# Replacements in a minibinder against a psyllid C1q domain-containing protein

The target, a C1q domain-containing protein from Psyllidae (possibly one domain of it): MLSISLLVTLVSGLSLTQAANPPVSPSPSTRPSRPLSSTQDCNGPVVFSGTGGTQHPSRLVGYRTTQAEAGVGWNAETGEFTVHCAGLYQLAFSGMTEPGAKLVLKKHSAASNSSDWTPIISTPKGGGSNVVILNLVVSDQVAVWTEGTGSLLTDQETDVHVISFSGFRISKNNKVELKS

The starting minibinder, 68 residues long: HNSFTASEARRRYIQNMIEAVQSAVKNGDVDDDSRESLRQRLKSLEQEEDKSPDTRELIKLLRELLSQ

Backbone model:
Amino acid sequence: MLSISLLVTLVSGLSLTQAANPPVSPSPSTRPSRPLSSTQDCNGPVVFSGTGGTQHPSRLVGYRTTQAEAGVGWNAETGEFTVHCAGLYQLAFSGMTEPGAKLVLKKHSAASNSSDWTPIISTPKGGGSNVVILNLVVSDQVAVWTEGTGSLLTDQETDVHVISFSGFRISKNNKVELKS
Amino acid sequence: HNSFTASEARRRYIQNMIEAVQSAVKNGDVDDDSRESLRQRLKSLEQEEDKSPDTRELIKLLRELLSQ
């Protein structure tokens, strides 16, 4: 119940017998510098949409154009979406690859202590599109990766309109509420 | 072949988590599934031997969130 933080330094000869609790370190990031308030971030829409794919050497797919964004968590350069507001999400992705490769939507769980990503759903080899609905918790990440032999076909090799990743939050809570 | 070093990928990952947990602390209405996942992550982070400053910040934020 009670948490006591008492720091006593053995100091002989000096009459100051008590150390005041050190002041809480000020956080330099507590200033309001973000465009959305905490309440508005999770009560408002959460949307991301990226197009124009670039494959990174790690096999992540990034996106050169953000078509739409509401809320926070989208990093177009890496193609990673980090969940700030838990809930039920619809995710869609598309693109083309060399014949021996495919696109894979993966999740990095908030609970994981490793850098490994779990495959969720993929295109066929050569590419395509897919859509999935996922329950995502705070700090989950989702992203599209290439797998297999070969690379993402870039906009120069395909129509620029074929490479995309988007998602939106359908609802705040995805659990079926028990009618008690 | 991965041109991202393990340390660079980890640094980006920790920074992304810091931002998500900061948002969650501000919202104050974190669901039970998120809390369960983040508690497991906190246990893992606390067991690391060489904690970077960002890891220490993330631990502090997680403790704050989970105490709400």

The starting design met the target with two helices. Helix 1 lay across the target's strand residues Thr82, His108, Ser139 and Gln141 and reached His84 and Cys42. Helix 2 covered the target loops around Ala111 and Val138. Salt bridges joined binder Arg12 to target Glu80 and binder Asp33 to target Lys175.

All structures and binding effects described here were computed, and none was measured. Each mutant was made from, and compared with, the best design so far, called the parent.

## 1. Y13L, A20N and N27H

The mutant with Y13L, A20N and N27H, all in helix 1, ranked far lower than the starting design, which remained the parent. Binder Leu13 kept target His108 but exchanged Gln141 for Ser115, and binder His27 moved from target Cys42 to Gln40. Binder Asn20 hydrogen-bonded to target His84, Ser139 and the Val83 backbone. Burying an amide where a methyl group had sat may have cost more than those bonds repaid.

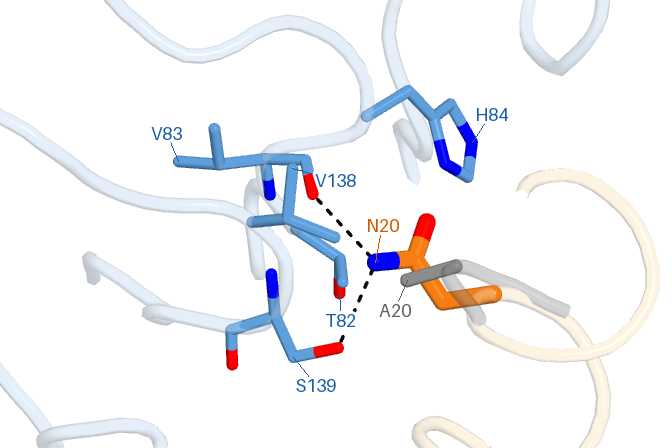
A20N beside target Val83, His84 and Ser139, with the old side chain gray, the new one orange and target residues blue. Here and below, any dashes link polar atoms that lie close in one sampled model; the text goes by what most predictions agree on, which may be fewer bonds.

## 2. E19P, D32E and R41K

E19P in helix 1, with D32E and R41K in helix 2, was predicted to boost binding, and this mutant became the parent. Binder Pro19 rested against target Ser38, whereas the glutamate had only grazed the target. Binder Lys41 kept the arginine's hydrogen bond to the target Ser112 backbone but lost Ala111, and position 32 still had no lasting contact. Binder Tyr13 gained a bond to the target Ser139 backbone. No single replacement could be credited.

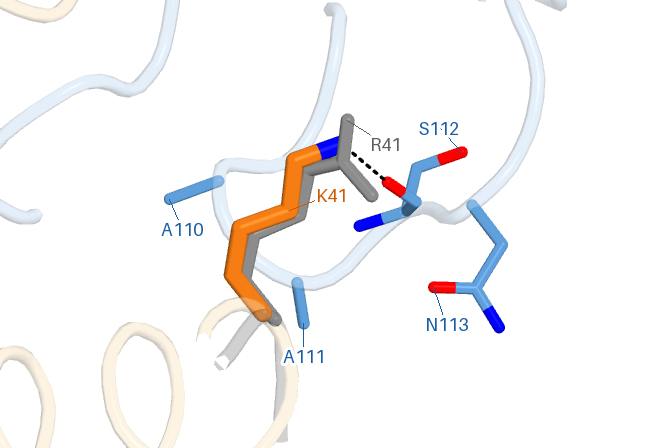
R41K next to target Ala111, Ser112 and Asn113.

## 3. N2L, M17N and S23V

The predicted effect of N2L, M17N and S23V was strongly negative. In helix 1, binder Ser23 had hydrogen-bonded to target His84 and the Gln40 backbone, while valine, lacking a hydroxyl, merely touched His84. Binder Asn17 replaced methionine's packing against target Ser139 with a hydrogen bond. Near the binder's N-terminus, residue 2 shifted from target Pro57 to Glu77.

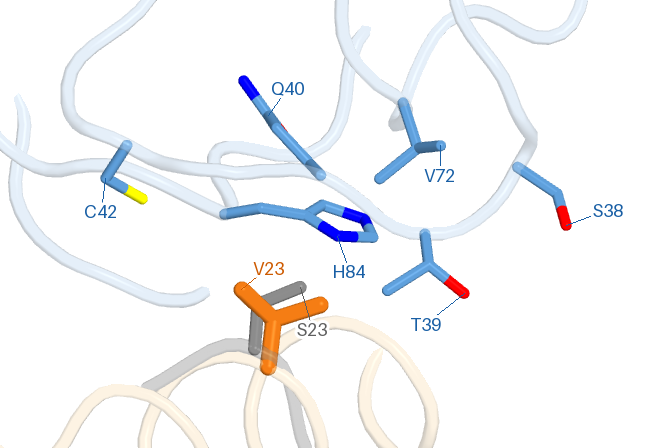
S23V among target Thr39, Gln40 and His84.

## 4. F4L, L38F and Q40V

Combining F4L, L38F and Q40V was computed to be highly unfavorable. Binder Leu4, in the N-terminal loop, lost target Ser58. In helix 2, binder Phe38 and Val40 still met target Val138 and Ala111, respectively. The contacts did not explain so large a drop, although the ring at 38 may have been too bulky.

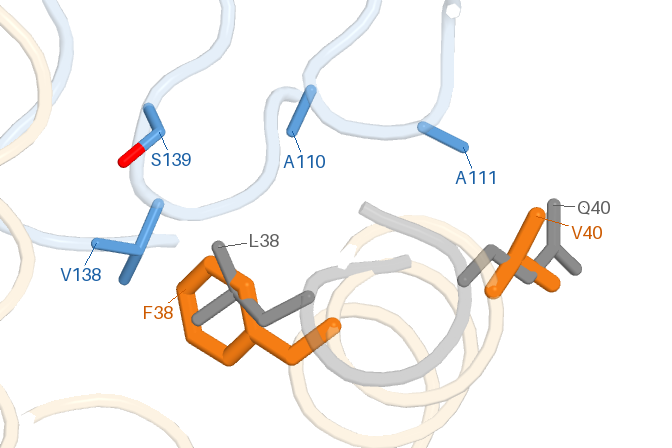
L38F and Q40V facing target Ala111 and Val138.

## 5. Y13E, S34W and S37P

With Y13E, S34W and S37P, the mutant ranked much lower and could not be placed reliably on the target. Glutamate put a charge where binder Tyr13 had lain against target His108 and Gln141. Tryptophan removed the hydroxyl of binder Ser34, which had bonded to the target Val138 backbone. Proline at 37, opposite target Ala111, may also have distorted helix 2.

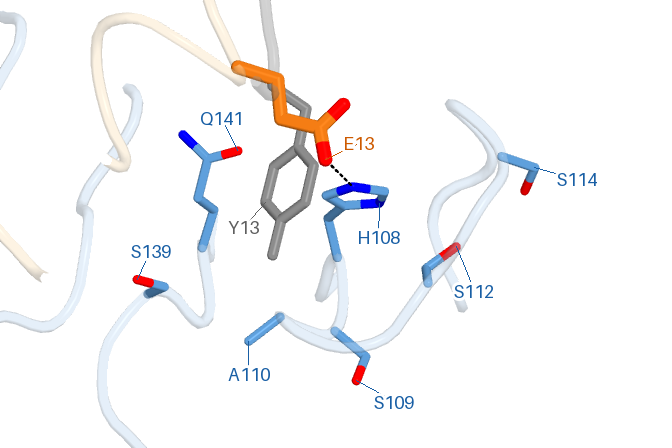
Y13E with target His108, Ser139 and Gln141.

## 6. F4R, R12Y and K41R

F4R, R12Y and K41R were predicted to diminish binding sharply. Binder Arg4 left target Ser58 for a salt bridge with Glu80, and binder Tyr12 lost the contact that arginine had made with target Thr78. Restoring arginine at binder position 41 preserved the bond to the target Ser112 backbone. The new salt bridge was evidently not enough to offset the other changes.

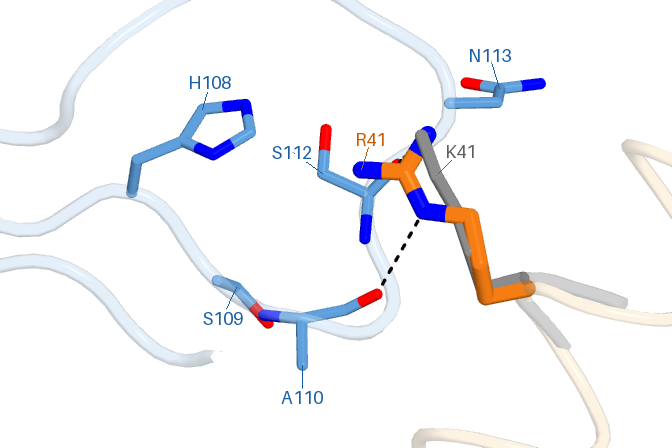
K41R near target Ser112 and Asn113.

## 7. M17I, Q22Y and S34W

The mutant carrying M17I, Q22Y and S34W was predicted to bind far more weakly, and its position on the target was uncertain. In the parent, binder Met17 had lain against target Ser139, while Gln22 only brushed the target. S34W recurred from mutant 5, suggesting that an indole did not fit where serine had nestled against target Val138.

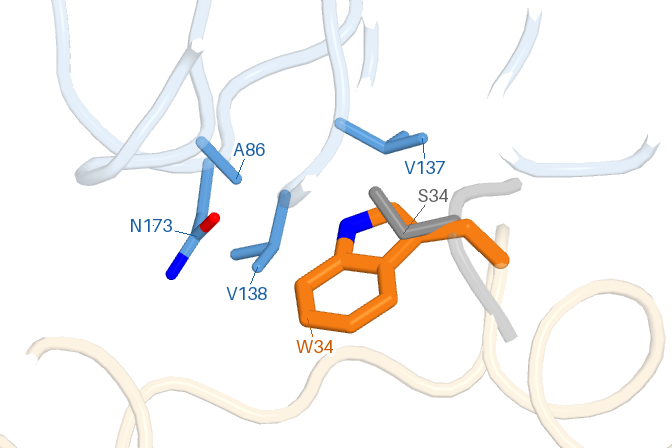
S34W beside target Ala86, Val137 and Val138.

## 8. S23L, K26L and D33S

S23L, K26L and D33S had a large negative predicted effect. Binder Leu23 touched target Thr39, Gln40 and His84 but could not make serine's hydrogen bonds. Nearby, binder Ala24 lost target Val138 and binder Asn27 lost Cys42, so this end of helix 1 appeared to have loosened. Binder positions 26 and 33 had little contact before or after.

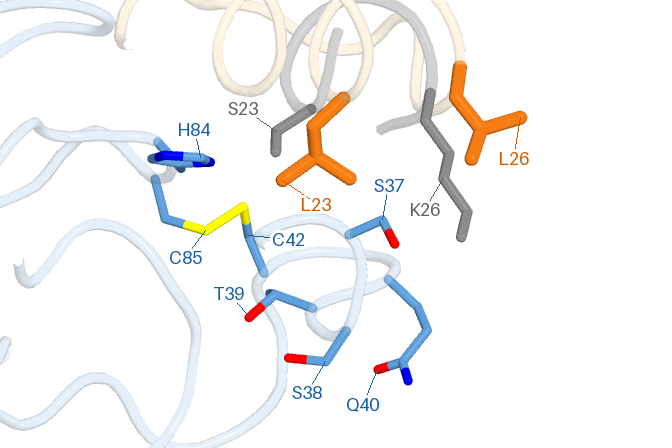
S23L and K26L opposite target Thr39, Gln40 and His84.

## 9. F4Y, S23L and D33N

The F4Y, S23L and D33N mutant ranked lower than the parent. Binder Leu23 now met only target Gln40, and the neighboring contacts with target Val138 and Cys42 disappeared again, implicating the shared leucine. Binder Tyr4 lost target Ser58, while binder Asn33 stayed at the fringe of the site.

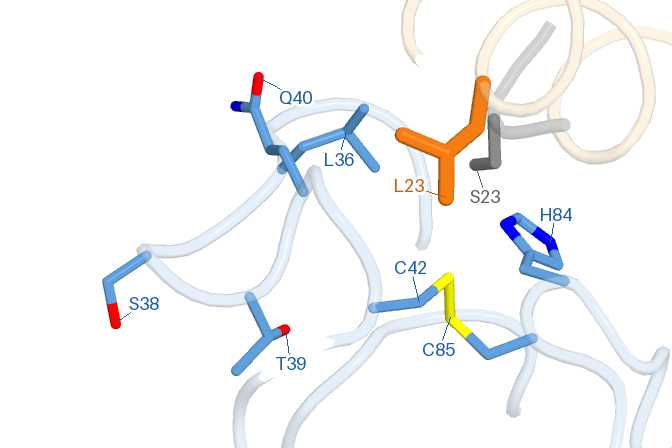
S23L with target Gln40, Cys42 and His84.

## 10. F4Y, A20G and D31S

Together, F4Y, A20G and D31S were computed to be very unfavorable, and no dependable complex emerged. Glycine removed the methyl group that binder Ala20 had set against target His84, and it tends to destabilize helices. Serine replaced the binder's loop residue Asp31, which had hydrogen-bonded to target Asn174. Either change could have added to any cost of Tyr4.

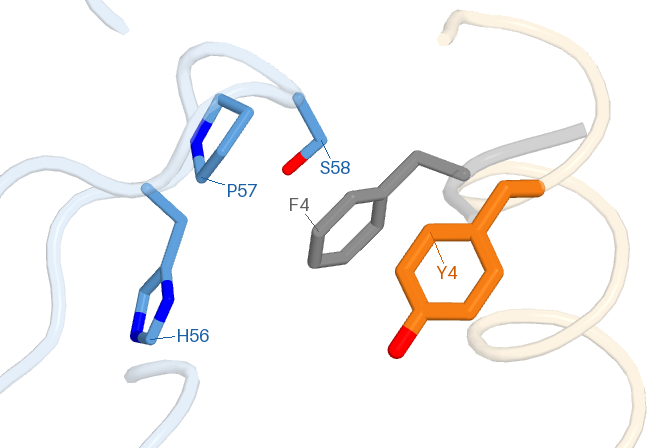
F4Y near target His56, Pro57 and Ser58.

## 11. V21F, A24P and S34E

V21F, A24P and S34E were predicted to diminish binding greatly, leaving the binder without a trustworthy placement. Binder Ala24 and Ser34 had both touched target Val138. Proline probably disrupted helix 1 there, while glutamate brought a charge to a nonpolar side chain and could not donate serine's hydrogen bond. Phenylalanine added bulk at binder position 21, near target Ser139.

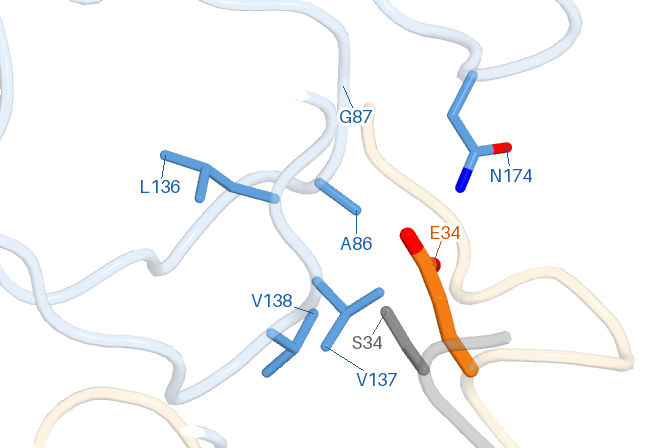
S34E beside target Val137, Val138 and Asn174, with the mutant laid onto the parent's pose.

## 12. F4Y, P19G and S23H

The mutant with F4Y, P19G and S23H ranked far lower. Binder His23 kept hydrogen bonds to target His84 and the Gln40 backbone, so preserving them did not suffice. Binder Gly19 gave up target Ser38, and binder Tyr4 moved to target His56. As with leucine at 23, binder Ala24 lost target Val138 and Asn27 lost its bond to the target Cys42 backbone.

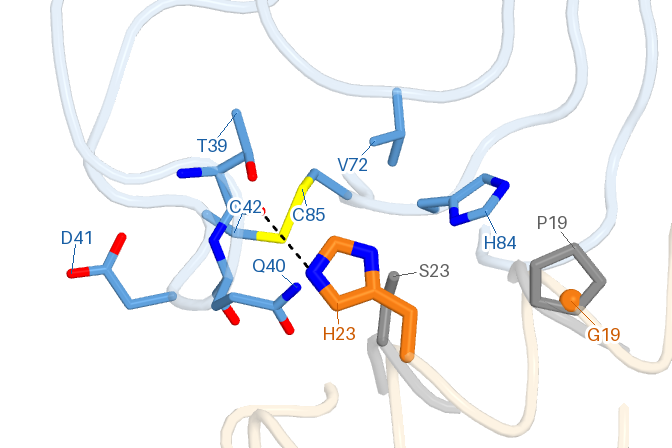
S23H and P19G facing target Gln40, Cys42 and His84.

## 13. Y13I, S23F and N27Q

With Y13I, S23F and N27Q, the mutant was predicted to bind more tightly and became the parent. Binder Phe23 gave up serine's hydrogen bonds but settled among target Gln40, Asp41, Cys42, Val72, His84 and Cys85. A large nonpolar ring seemed to fill this pocket as valine, leucine and histidine had not.

Binder Ile13 touched target His108 and Ser115 and bonded through its backbone to Gln141. Binder Gln27 moved from target Cys42 to Asp41, and binder Asn16 gained hydrogen bonds to target Glu80 and Gln141. The gain belonged to the replacements jointly.

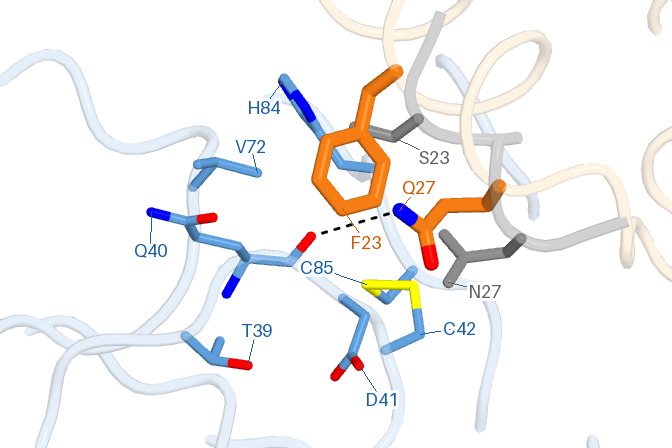
S23F and N27Q among target Gln40, Asp41, Cys42, Val72, His84 and Cys85.

## 14. A9Q, D33E and Q40K

The predicted effect of A9Q, D33E and Q40K was about neutral, so the parent was kept. Binder Gln9 reached from helix 1 to target Trp145. Binder Glu33 traded the salt bridge with target Lys175 for a hydrogen bond to Asn135 and contact with Val137. Binder Lys40 lay against target Ala111, as glutamine had.

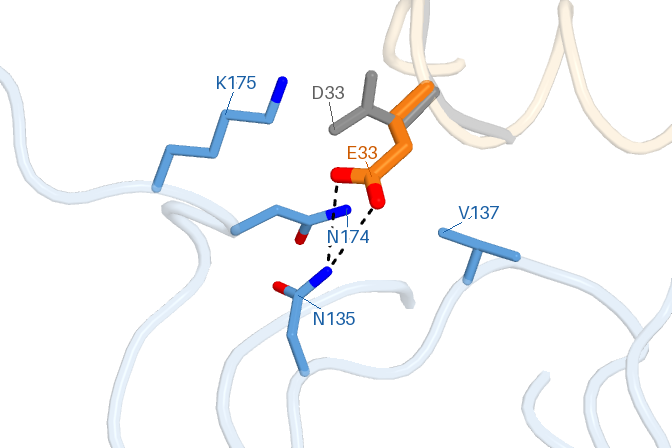
D33E with target Asn135, Val137 and Lys175.

## 15. A9Q, D33E and S37A

A9Q, D33E and S37A ranked level with the parent and were not carried forward. Binder Glu33 made the same exchange, while binder Gln9 only skimmed target Trp145. Binder Ala37 retained serine's contact with target Ala111, suggesting that the hydroxyl there was dispensable.

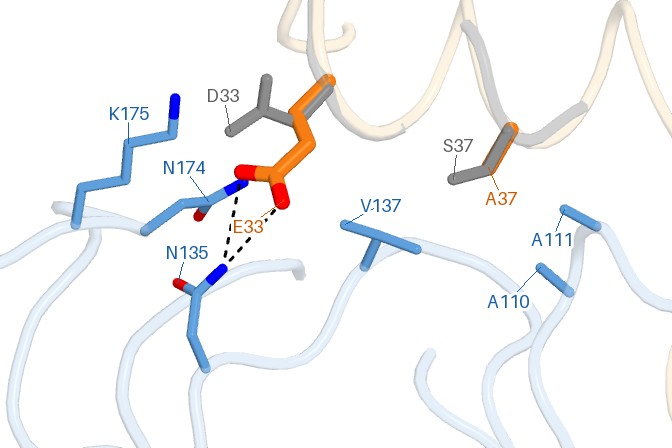
D33E and S37A near target Ala111, Asn135, Val137 and Lys175.

## 16. F4L, A9N and R12Y

F4L, A9N and R12Y were predicted to leave binding essentially unchanged, and the parent stood. Binder Leu4 held target Ser58, and binder Asn9 made only glancing contact. Binder Tyr12 lost target Thr78 and the Glu80 salt bridge, which thus appeared inessential. F4L and R12Y had each occurred in a much lower-ranked mutant, so those drops probably depended on the accompanying replacements or the earlier parent.

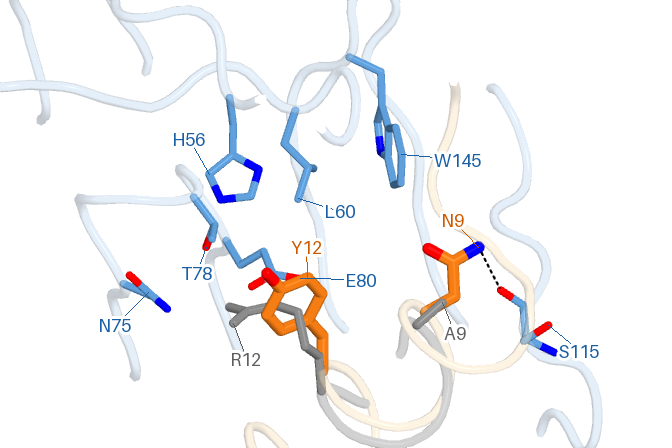
R12Y and A9N near target Thr78, Glu80, Ser115 and Trp145.

## 17. D33V, Q40V and K41M

The helix 2 replacements D33V, Q40V and K41M were computed to be roughly neutral and were not adopted. Binder Val33 exchanged the salt bridge to target Lys175 for contact with Val137, and binder Val40 kept target Ala111. Binder Met41 lay along target Ala111, Ser112 and Asn113, where packing may have compensated for lysine's lost hydrogen bond. With Q40V and F4L each tolerated on this parent, L38F became the main suspect in mutant 4.

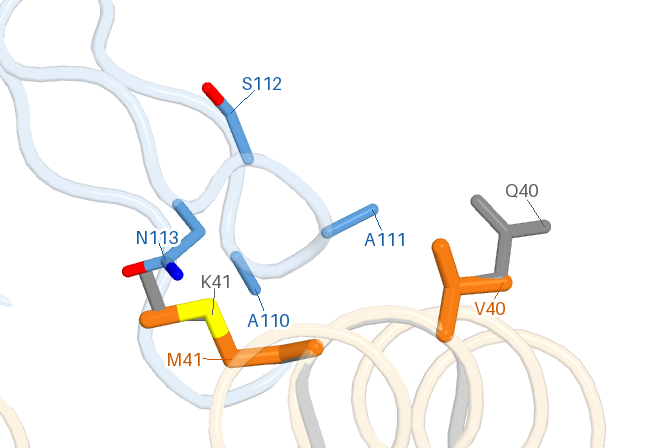
K41M and Q40V against target Ala111, Ser112 and Asn113, with the parent laid onto the mutant's pose.

## 18. I13M, F23S and L61A

I13M, F23S and L61A were predicted to diminish binding, and the parent was retained. Back as serine, binder residue 23 touched only target His84, supporting the value of the ring. However, binder Met13 also lost target Ser115 and the bond to Gln141. L61A, away from the interface in helix 3, could have affected the binder's fold.

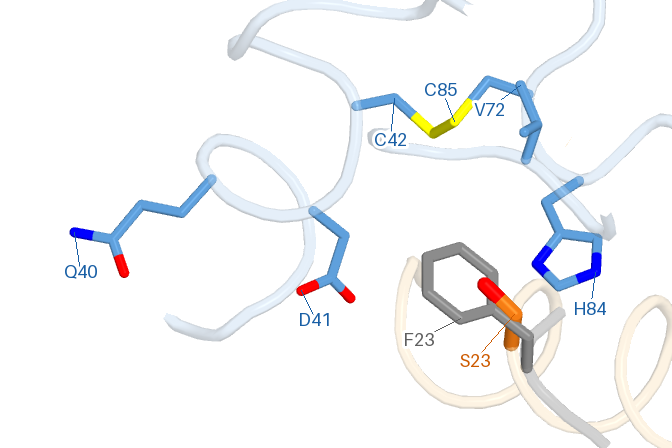
F23S among target Cys42, Val72, His84 and Cys85.

## The final design and what the target favors

Mutant 13 was the best design, carrying Y13I, E19P, S23F, N27Q, D32E and R41K. It ranked higher than the start, and its interface was modelled with confidence.

Its sequence: HNSFTASEARRRIIQNMIPAVQFAVKQGDVDEDSRESLRQKLKSLEQEEDKSPDTRELIKLLRELLSQ

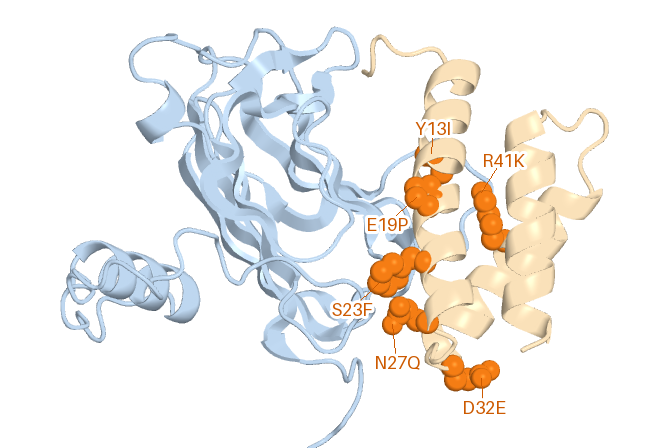
The final complex, with the target pale blue, the binder pale orange and side chains that differ from the start as orange spheres.

The predictions favored phenylalanine at binder position 23, in the target pocket formed by Cys42, Val72, His84 and Cys85. They also favored isoleucine at 13 against target His108, with Asn16 bonding to target Glu80 and Gln141. Binder Met17 at target Ser139, Ala20 at His84, and Ser34 and Leu38 at Val138 seemed worth preserving, since every mutant that altered one ranked far lower, though always alongside other replacements.

The edges were more permissive. On the final parent, binder positions 4, 9, 12, 33, 37, 40 and 41 accepted changes with little predicted effect, even when a salt bridge was lost. The predictions argued against bulk or charge at 34, a larger side chain at 38, valine, leucine or histidine at 23, and glycine or proline at the helical contact positions 20, 24 and 37.